Side-chain edits in a minibinder against an archaeal RNA methyltransferase

An arginine stands out at this site, projecting from a strand whose backbone is open to pairing. It belongs to the target, an RNA methyltransferase from a Candidatus Bathyarchaeota archaeon. All structures and binding outcomes here come from computation, and none from experiment.

The target, possibly one domain of the protein: MREFNLIVTCPRGMEFDAVYNIKDLLSEVGDSEAEAWETDISGLILAKTRLDPIEAVRRIRDYVKANPDRVGVVKRIIPIQRYVQSRIEAIVDAVRELKDMIKENEKFRITIEKRHTQLGSREIIVEAAKLIDRKVDLENPDKIVLIEIVGPMTGISILKPSDIVNLEKEVSGAG

The starting 68-residue binder: QLLEALLRAVLRERDLDPDKATVRAMRVDGDIVTVEVTDDDDPDYRVVAEYAVDDDGKVPGVIIEPEQ

This is the structural model for those sequences.
């Protein structure tokens, strides 16, 4: 599986169009050389941007709010900070590298989204939580430790909830 | 209650409109609470979510399986 730093969702059957849509959006916000490709997972494509992935997602959100007609078939865009094998130790090591992004007064939640895997998700949550000496808040975290398991590879990010963008929702109130 | 907190966490995480999100199933099996949610605006969207409890009895995370 090719290295990615964005996970992008779309309606089932629209993956080809979503590849062009996300590449066009990334070009508009400063990366005309971004890669995107289909997967064997329905409604999911992957992308690689040369921009910081969190910044790229923020720019795309701002761009589509100002240009609502430019929202095509792309739904959610999820920035990824680490790309590792779908193994518990690799995932836990990535969390260890990123955990200081959760500041002392901040609360966190771990979210595992998994596709095409039988990896022990509860063990991952328990082991990752042991590394994070911060308060837990399932419903209202300041930071989400996001673990996106996509078959043999896993993306990991520590994000504000607003760093995950749903383009349909961003423009629904504009129109 | 923890069921409601899980549901609210899932709706917020997936950006689902509470008025358009339908709970299709809720299951409680010991310490495991599972909810299945669909989106009225996307007939192919389905997510199953459950919470994870740590060694201290706290709920540090949620496991989400998008069916799409």
């Amino acid at each position: 599986m090719r290295e990615f730093n964005l996970i992008v969702t779309c309606p089932r059957g629209m993956e080809f169009d979503a590849v062009y849509n996300i590449k066009d959006l990334l070009s508009e916000v400063g990366d005309s050389e971004a890669e995107a490709w289909e997967t064997d997972i329905s409604g999911l494509i992957l992308a690689k941007t040369r921009l910081d992935p969190i910044e790229a997602v923020r720019r795309i959100r701002d761009y589509v709010k100002a240009n609502p007609d430019r929202v095509g078939v792309v739904k959610r865009i999820i920035p990824i900070q680490r790309y590792v094998q779908s193994r518990i130790e690799a995932i836990v090591d990535a969390v260890r590298e990123l955990k200081d992004m959760i500041k002392e007064n901040e609360k966190f939640r771990i979210t595992i989204e998994k596709r095409h895997t039988q990896l022990g998700s509860r063990e991952i949550i328990v082991e990752a939580a042991k590394l994070i000496d911060r308060k837990v808040d399932l419903e209202n975290p300041d930071k989400i430790v996001l673990i996106e398991i996509v078959g043999p590879m896993t993306g990991i990010s520590i994000l504000k909830p607003s760093d995950i963008v749903n383009l349909e929702k961003e423009v629904s109130g504009a129109g | 209650q923890l069921l409601e907190a899980l549901l609210r966490a899932v709706l917020r995480e997936r950006d689902l409109d509470p008025d358009k999100a339908t709970v299709r199933a809720m299951r409680v099996d010991g310490d495991i609470v599972t909810v299945e949610v669909t989106d009225d605006d996307d007939p192919d969207y389905r997510v199953v979510a459950e919470y994870a409890v740590d060694d201290d009895g706290k709920v540090p995370g949620v496991i989400i399986e998008p069916e799409q």

The binder's fourth strand and preceding loop pair with target Ile110, Ile112 and Lys114, while its first helix faces that arginine, Arg109. Each design is built on, and compared with, the best so far, called the baseline.

Carrying I64V, the binder is predicted to bind less well than the baseline. In the fourth strand, Ile64 and Val64 make the same backbone hydrogen bonds to target Ile112 and Lys114, so the contacts don't explain the loss. Ile64 stays.

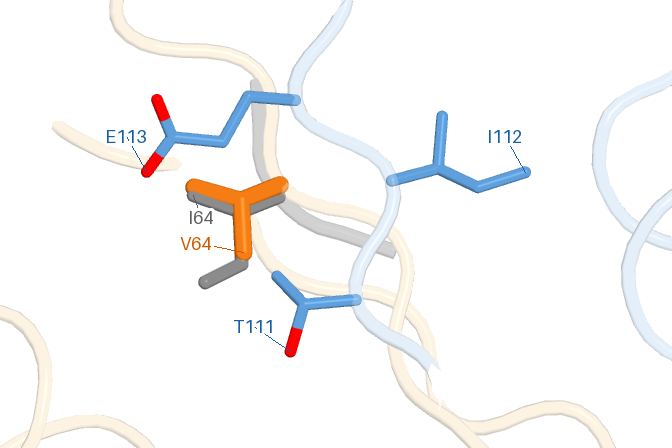
I64V beside target Thr111, Ile112 and Glu113, with the old side chain gray, the new one orange and target residues blue. In every panel, a dashed line is a polar contact in that particular model; the text counts only contacts that most of the models share.

For P60F, the prediction is a setback. The binder's loop residue Pro60 makes a backbone hydrogen bond with target Ile110 and nestles against Ile125, Ala129 and Val136. Phe60 only grazes that patch, and binder Glu13 and Asp15 lose their bonds to target Arg76. The aromatic ring probably fits too poorly to keep the loop seated.

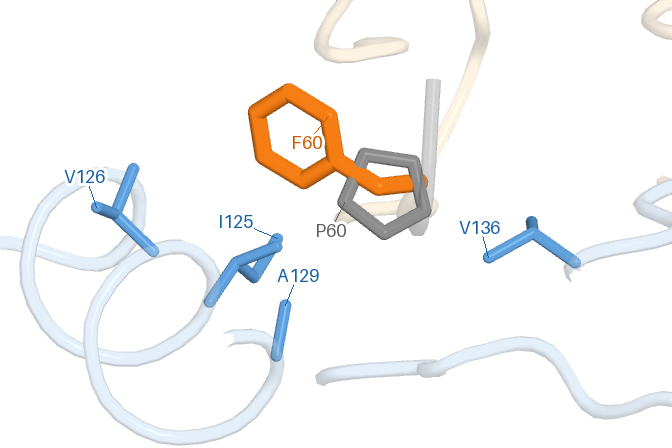
P60F near target Ile125, Ala129 and Val136.

Against the baseline, I64D loses heavily on predicted binding. Ile64 pairs with target Ile112 and Lys114, whereas the Asp64 design cannot be placed reliably. Aspartate is a poor strand former and could repel target Glu113, though both explanations are inferences.

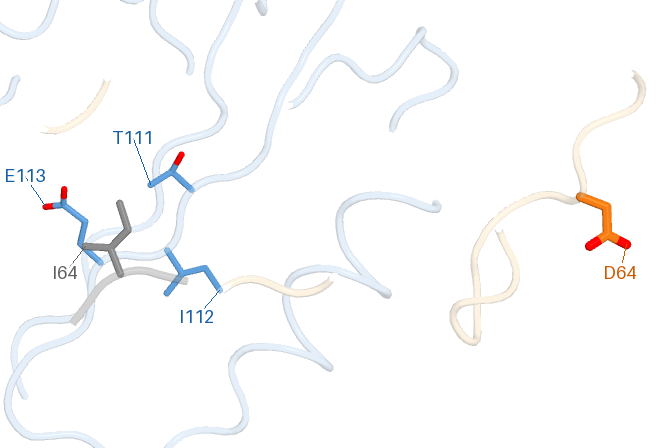
I64D laid onto the baseline pose, near target Thr111, Ile112 and Glu113.

With A9R, the binder is expected to bind far more weakly. Ala9, on the first helix, lightly brushes target Arg109 and Leu138. The Arg9 design has no dependable bound structure, plausibly because it brings a long, positive side chain up against that arginine.

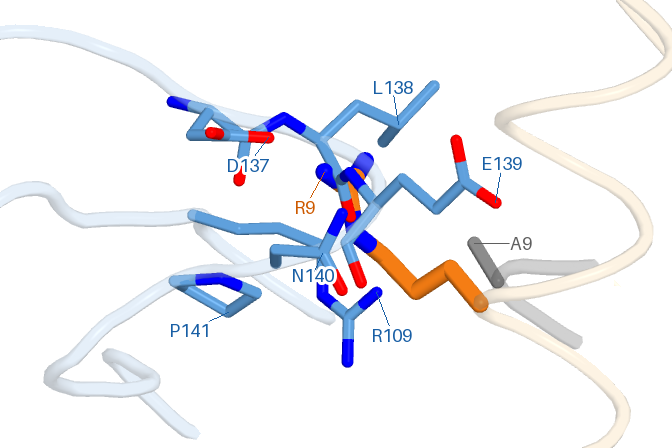
A9R laid onto the baseline pose, near target Arg109, Leu138 and Glu139.

D15G with P60L amounts to a computed setback. The binder's loop residue Asp15 forms a salt bridge with target Arg76 and rests on Asn166 and Lys169, while glycine merely skims the latter two. Leu60 keeps target Ile125 but gives up Ala129, Val136 and the backbone bond to Ile110. Either edit could be responsible, and the starting design remains the baseline.

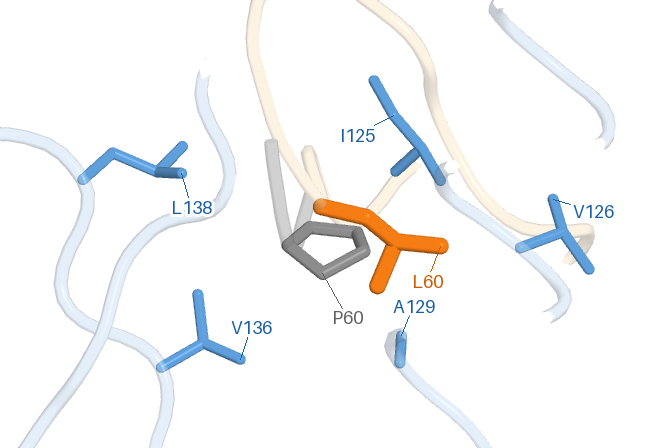
P60L near target Ile125, Ala129, Val136 and Leu138.

Against the baseline, E13F likely wins on modelled binding. On the first helix, Glu13 forms a salt bridge with target Arg109 but sits close to the like-charged Glu113. Phe13 gives up that bridge, keeps the Thr111 contact and the backbone hydrogen bond to Arg76, and adds packing against target Glu113, Leu146 and Ile164. Covering nonpolar surface and removing a repulsion seem to outweigh the lost ion pair. E13F joins the baseline.

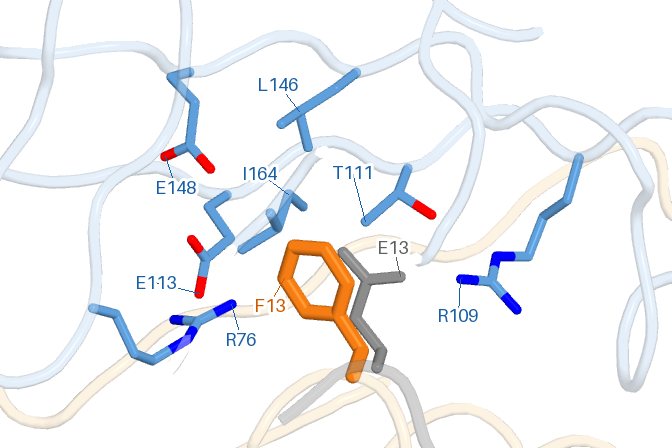
E13F among target Arg109, Thr111, Glu113, Leu146 and Ile164.

Carrying F13Y, the binder is about unchanged in predicted binding. Tyr13 retains the ring's contacts and adds hydrogen bonds to target Glu113 and Glu148. These may only repay the cost of stripping water from the hydroxyl. Phe13 stays.

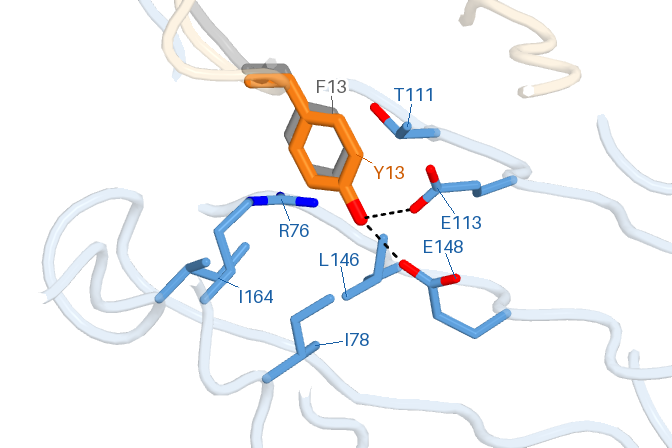
F13Y among target Glu113, Leu146, Glu148 and Ile164.

For V53E with E65L, the computed result is roughly neutral. The binder's loop position 53 bonds to target Arg122 through its backbone, which either residue can do. In the fourth strand, Leu65 lies against target Lys114 as Glu65 does. Neither edit is kept.

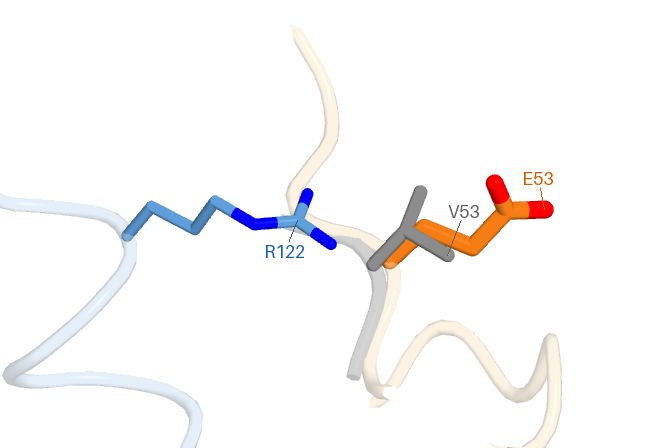
V53E beside target Arg122.

Against the baseline, A9E with V59F is predicted to lose by a wide margin. Glu9 gains a salt bridge with target Arg109. In the loop, Val59 leans on target Leu138, whereas Phe59 reaches Phe108, Ile110, Ile125, Ala129 and Val136. Meanwhile binder Arg8 and Arg12 lose contacts around target Glu139 and Asn140. The ring may intrude on the patch binder Pro60 uses, but the two edits can't be separated, and both are dropped.

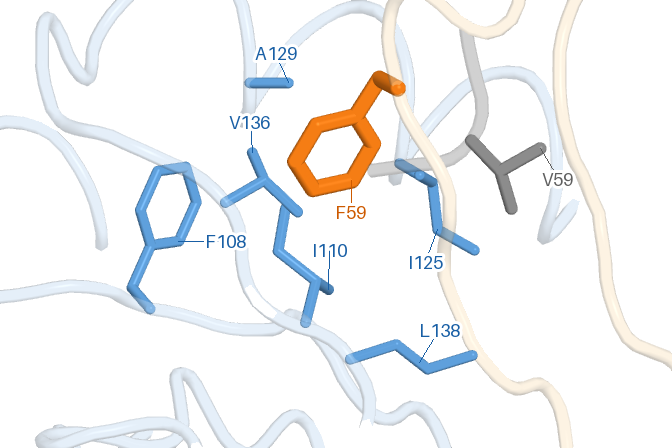
V59F among target Phe108, Ile110, Ile125, Val136 and Leu138.

With A9D, the binder's expected binding improves. Aspartate turns alanine's glancing contact with target Arg109 into a salt bridge, although binder Arg8 stops packing against target Glu139 and binder Arg12 loses its bond to Asn140. Since arginine here fares so badly, charge complementarity is the likely reason. A9D is carried forward alongside E13F.

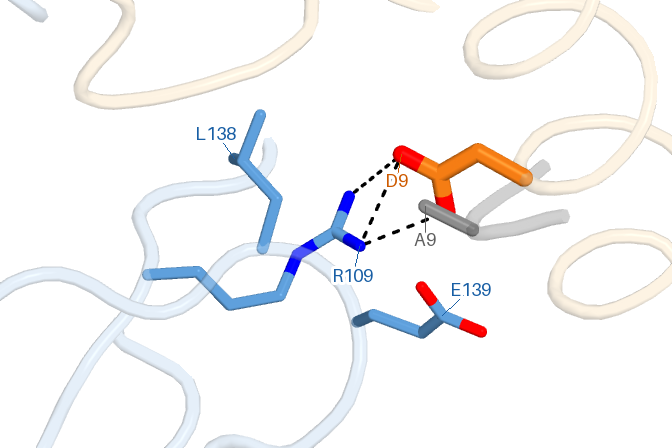
A9D near target Arg109, Leu138 and Glu139.

I64V, tried on this baseline, comes out about neutral in the prediction. The backbone bonds to target Ile112 and Lys114 persist, while packing against Glu113 goes, as does binder Phe13's contact with target Ile164. Given the earlier loss, valine's cost may depend on the surrounding sequence. Ile64 stays.

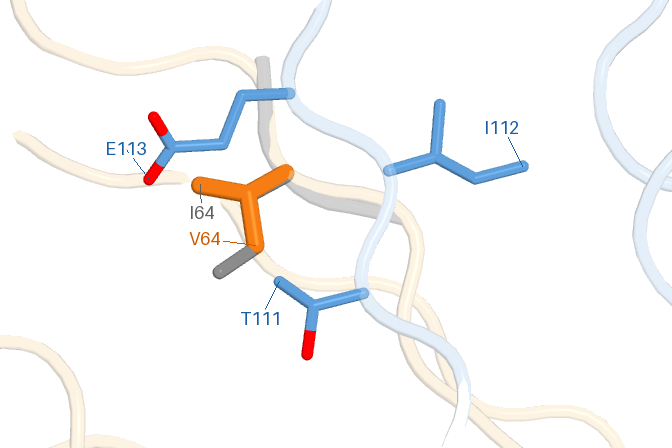
I64V beside target Thr111, Ile112 and Glu113.

Against the baseline, R12M likely loses badly on modelled binding. Binder Arg12, on the first helix, sits near the like-charged target Arg109, so replacing it looks helpful, and Met12 even makes a backbone hydrogen bond to target Arg76. However, binder Arg8 loses its salt bridge with target Glu139, and binder Asp15 comes away from Lys169. The helix may shift, but these contacts don't account well for so large a drop.

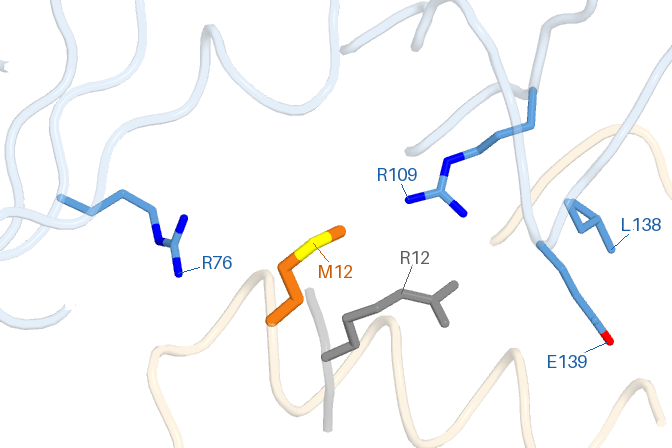
R12M near target Arg76, Arg109 and Glu139.

Carrying D9E and E67K, the binder is impaired in predicted binding. Glu9 preserves the salt bridge with target Arg109. Near the binder's C terminus, Glu67 just reaches target Ser42, while Lys67 finds no lasting partner, and binder Asp15 loses its bridge to target Lys169. A lysine may be unwelcome beside this basic surface, though neither edit is isolated. Both are discarded.

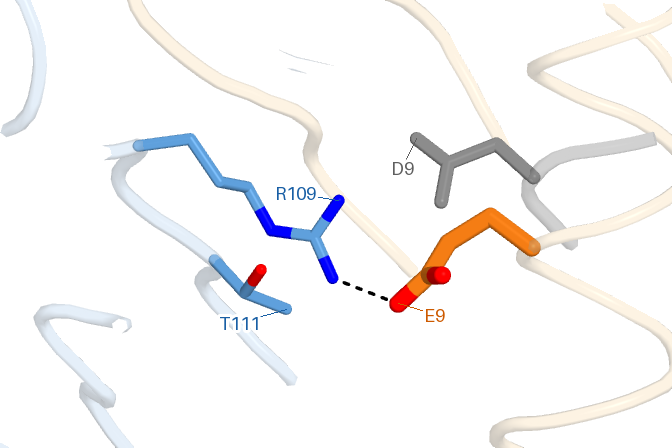
D9E beside target Arg109 and Thr111.

For R12P, the prediction is a major setback. Binder Arg12 lies near target Arg109, but the Pro12 design yields no trustworthy placement. Proline lacks the backbone NH that a helix needs, so it probably distorts this one. Methionine's poor showing suggests that losing the arginine matters too.

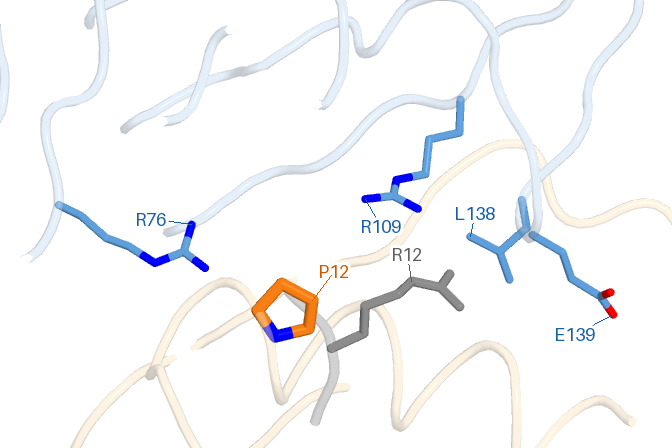
R12P laid onto the baseline pose, near target Arg76, Arg109 and Glu139.

Against the baseline, A5R with V62M likely wins on computed binding. On the first helix, Ala5 has no consistent partner, while Arg5 brushes target Leu138 and Glu139. In the fourth strand, Met62 keeps valine's backbone bonds to target Ile110 and Ile112 but loses its Thr111 contact. Target Arg122 regains packing with binder Ile32 and loses bonds to Val53 and Asp55. Attraction between Arg5 and Glu139 might help, but the contacts don't clearly explain the gain or credit either edit. Both are kept.

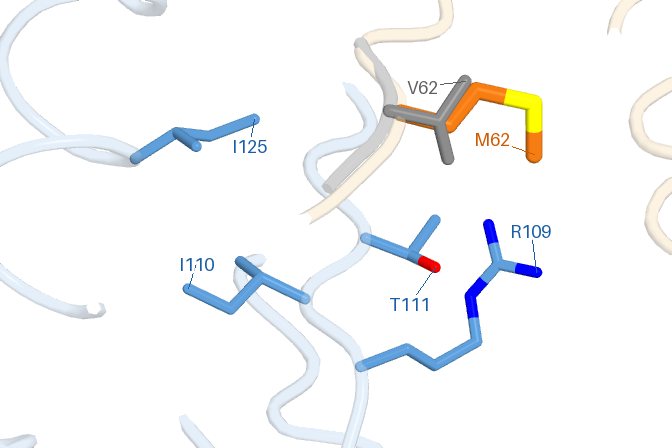
V62M near target Arg109, Ile110, Thr111 and Ile125.

The best design overall carries A5R, A9D, E13F and V62M, and is predicted to bind far better than the start, with a confidently modelled interface: QLLERLLRDVLRFRDLDPDKATVRAMRVDGDIVTVEVTDDDDPDYRVVAEYAVDDDGKVPGMIIEPEQ

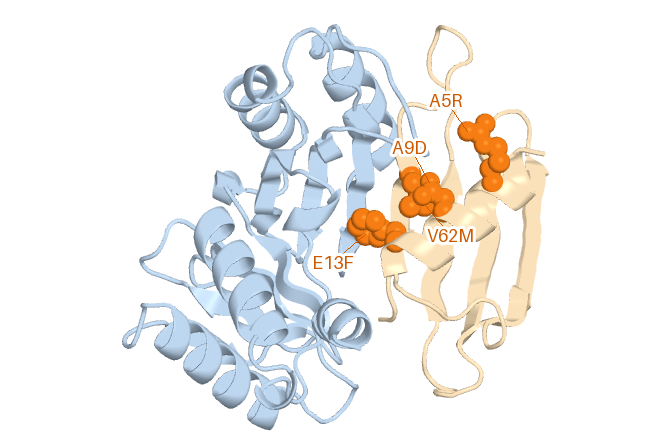
The whole final complex, with the target pale blue, the binder pale orange and the side chains that differ from the start as orange spheres.

The predictions favor a binder that pairs its backbone with target Ile110, Ile112 and Lys114 through positions 60, 62 and 64. That means keeping compact Pro60 against target Ile125 and Ala129, nonpolar Ile63 against the target helix, and strand-friendly isoleucine at 64. On the first helix, they favor aspartate at 9 facing target Arg109, an aromatic ring at 13 over target Leu146 and Ile164, and retaining arginine at 12. Binder Arg5 and Met62 are supported only as a pair. Around this core, binder Asp15, Glu50 and Glu65 meet target Arg76, Arg122 and Lys114, respectively.

The predictions disfavor arginine at 9, methionine or proline at 12, aspartate at 64 and phenylalanine at 60. Phe59, Leu60, Gly15 and Lys67 in the binder are also suspect, though each appears only alongside another edit.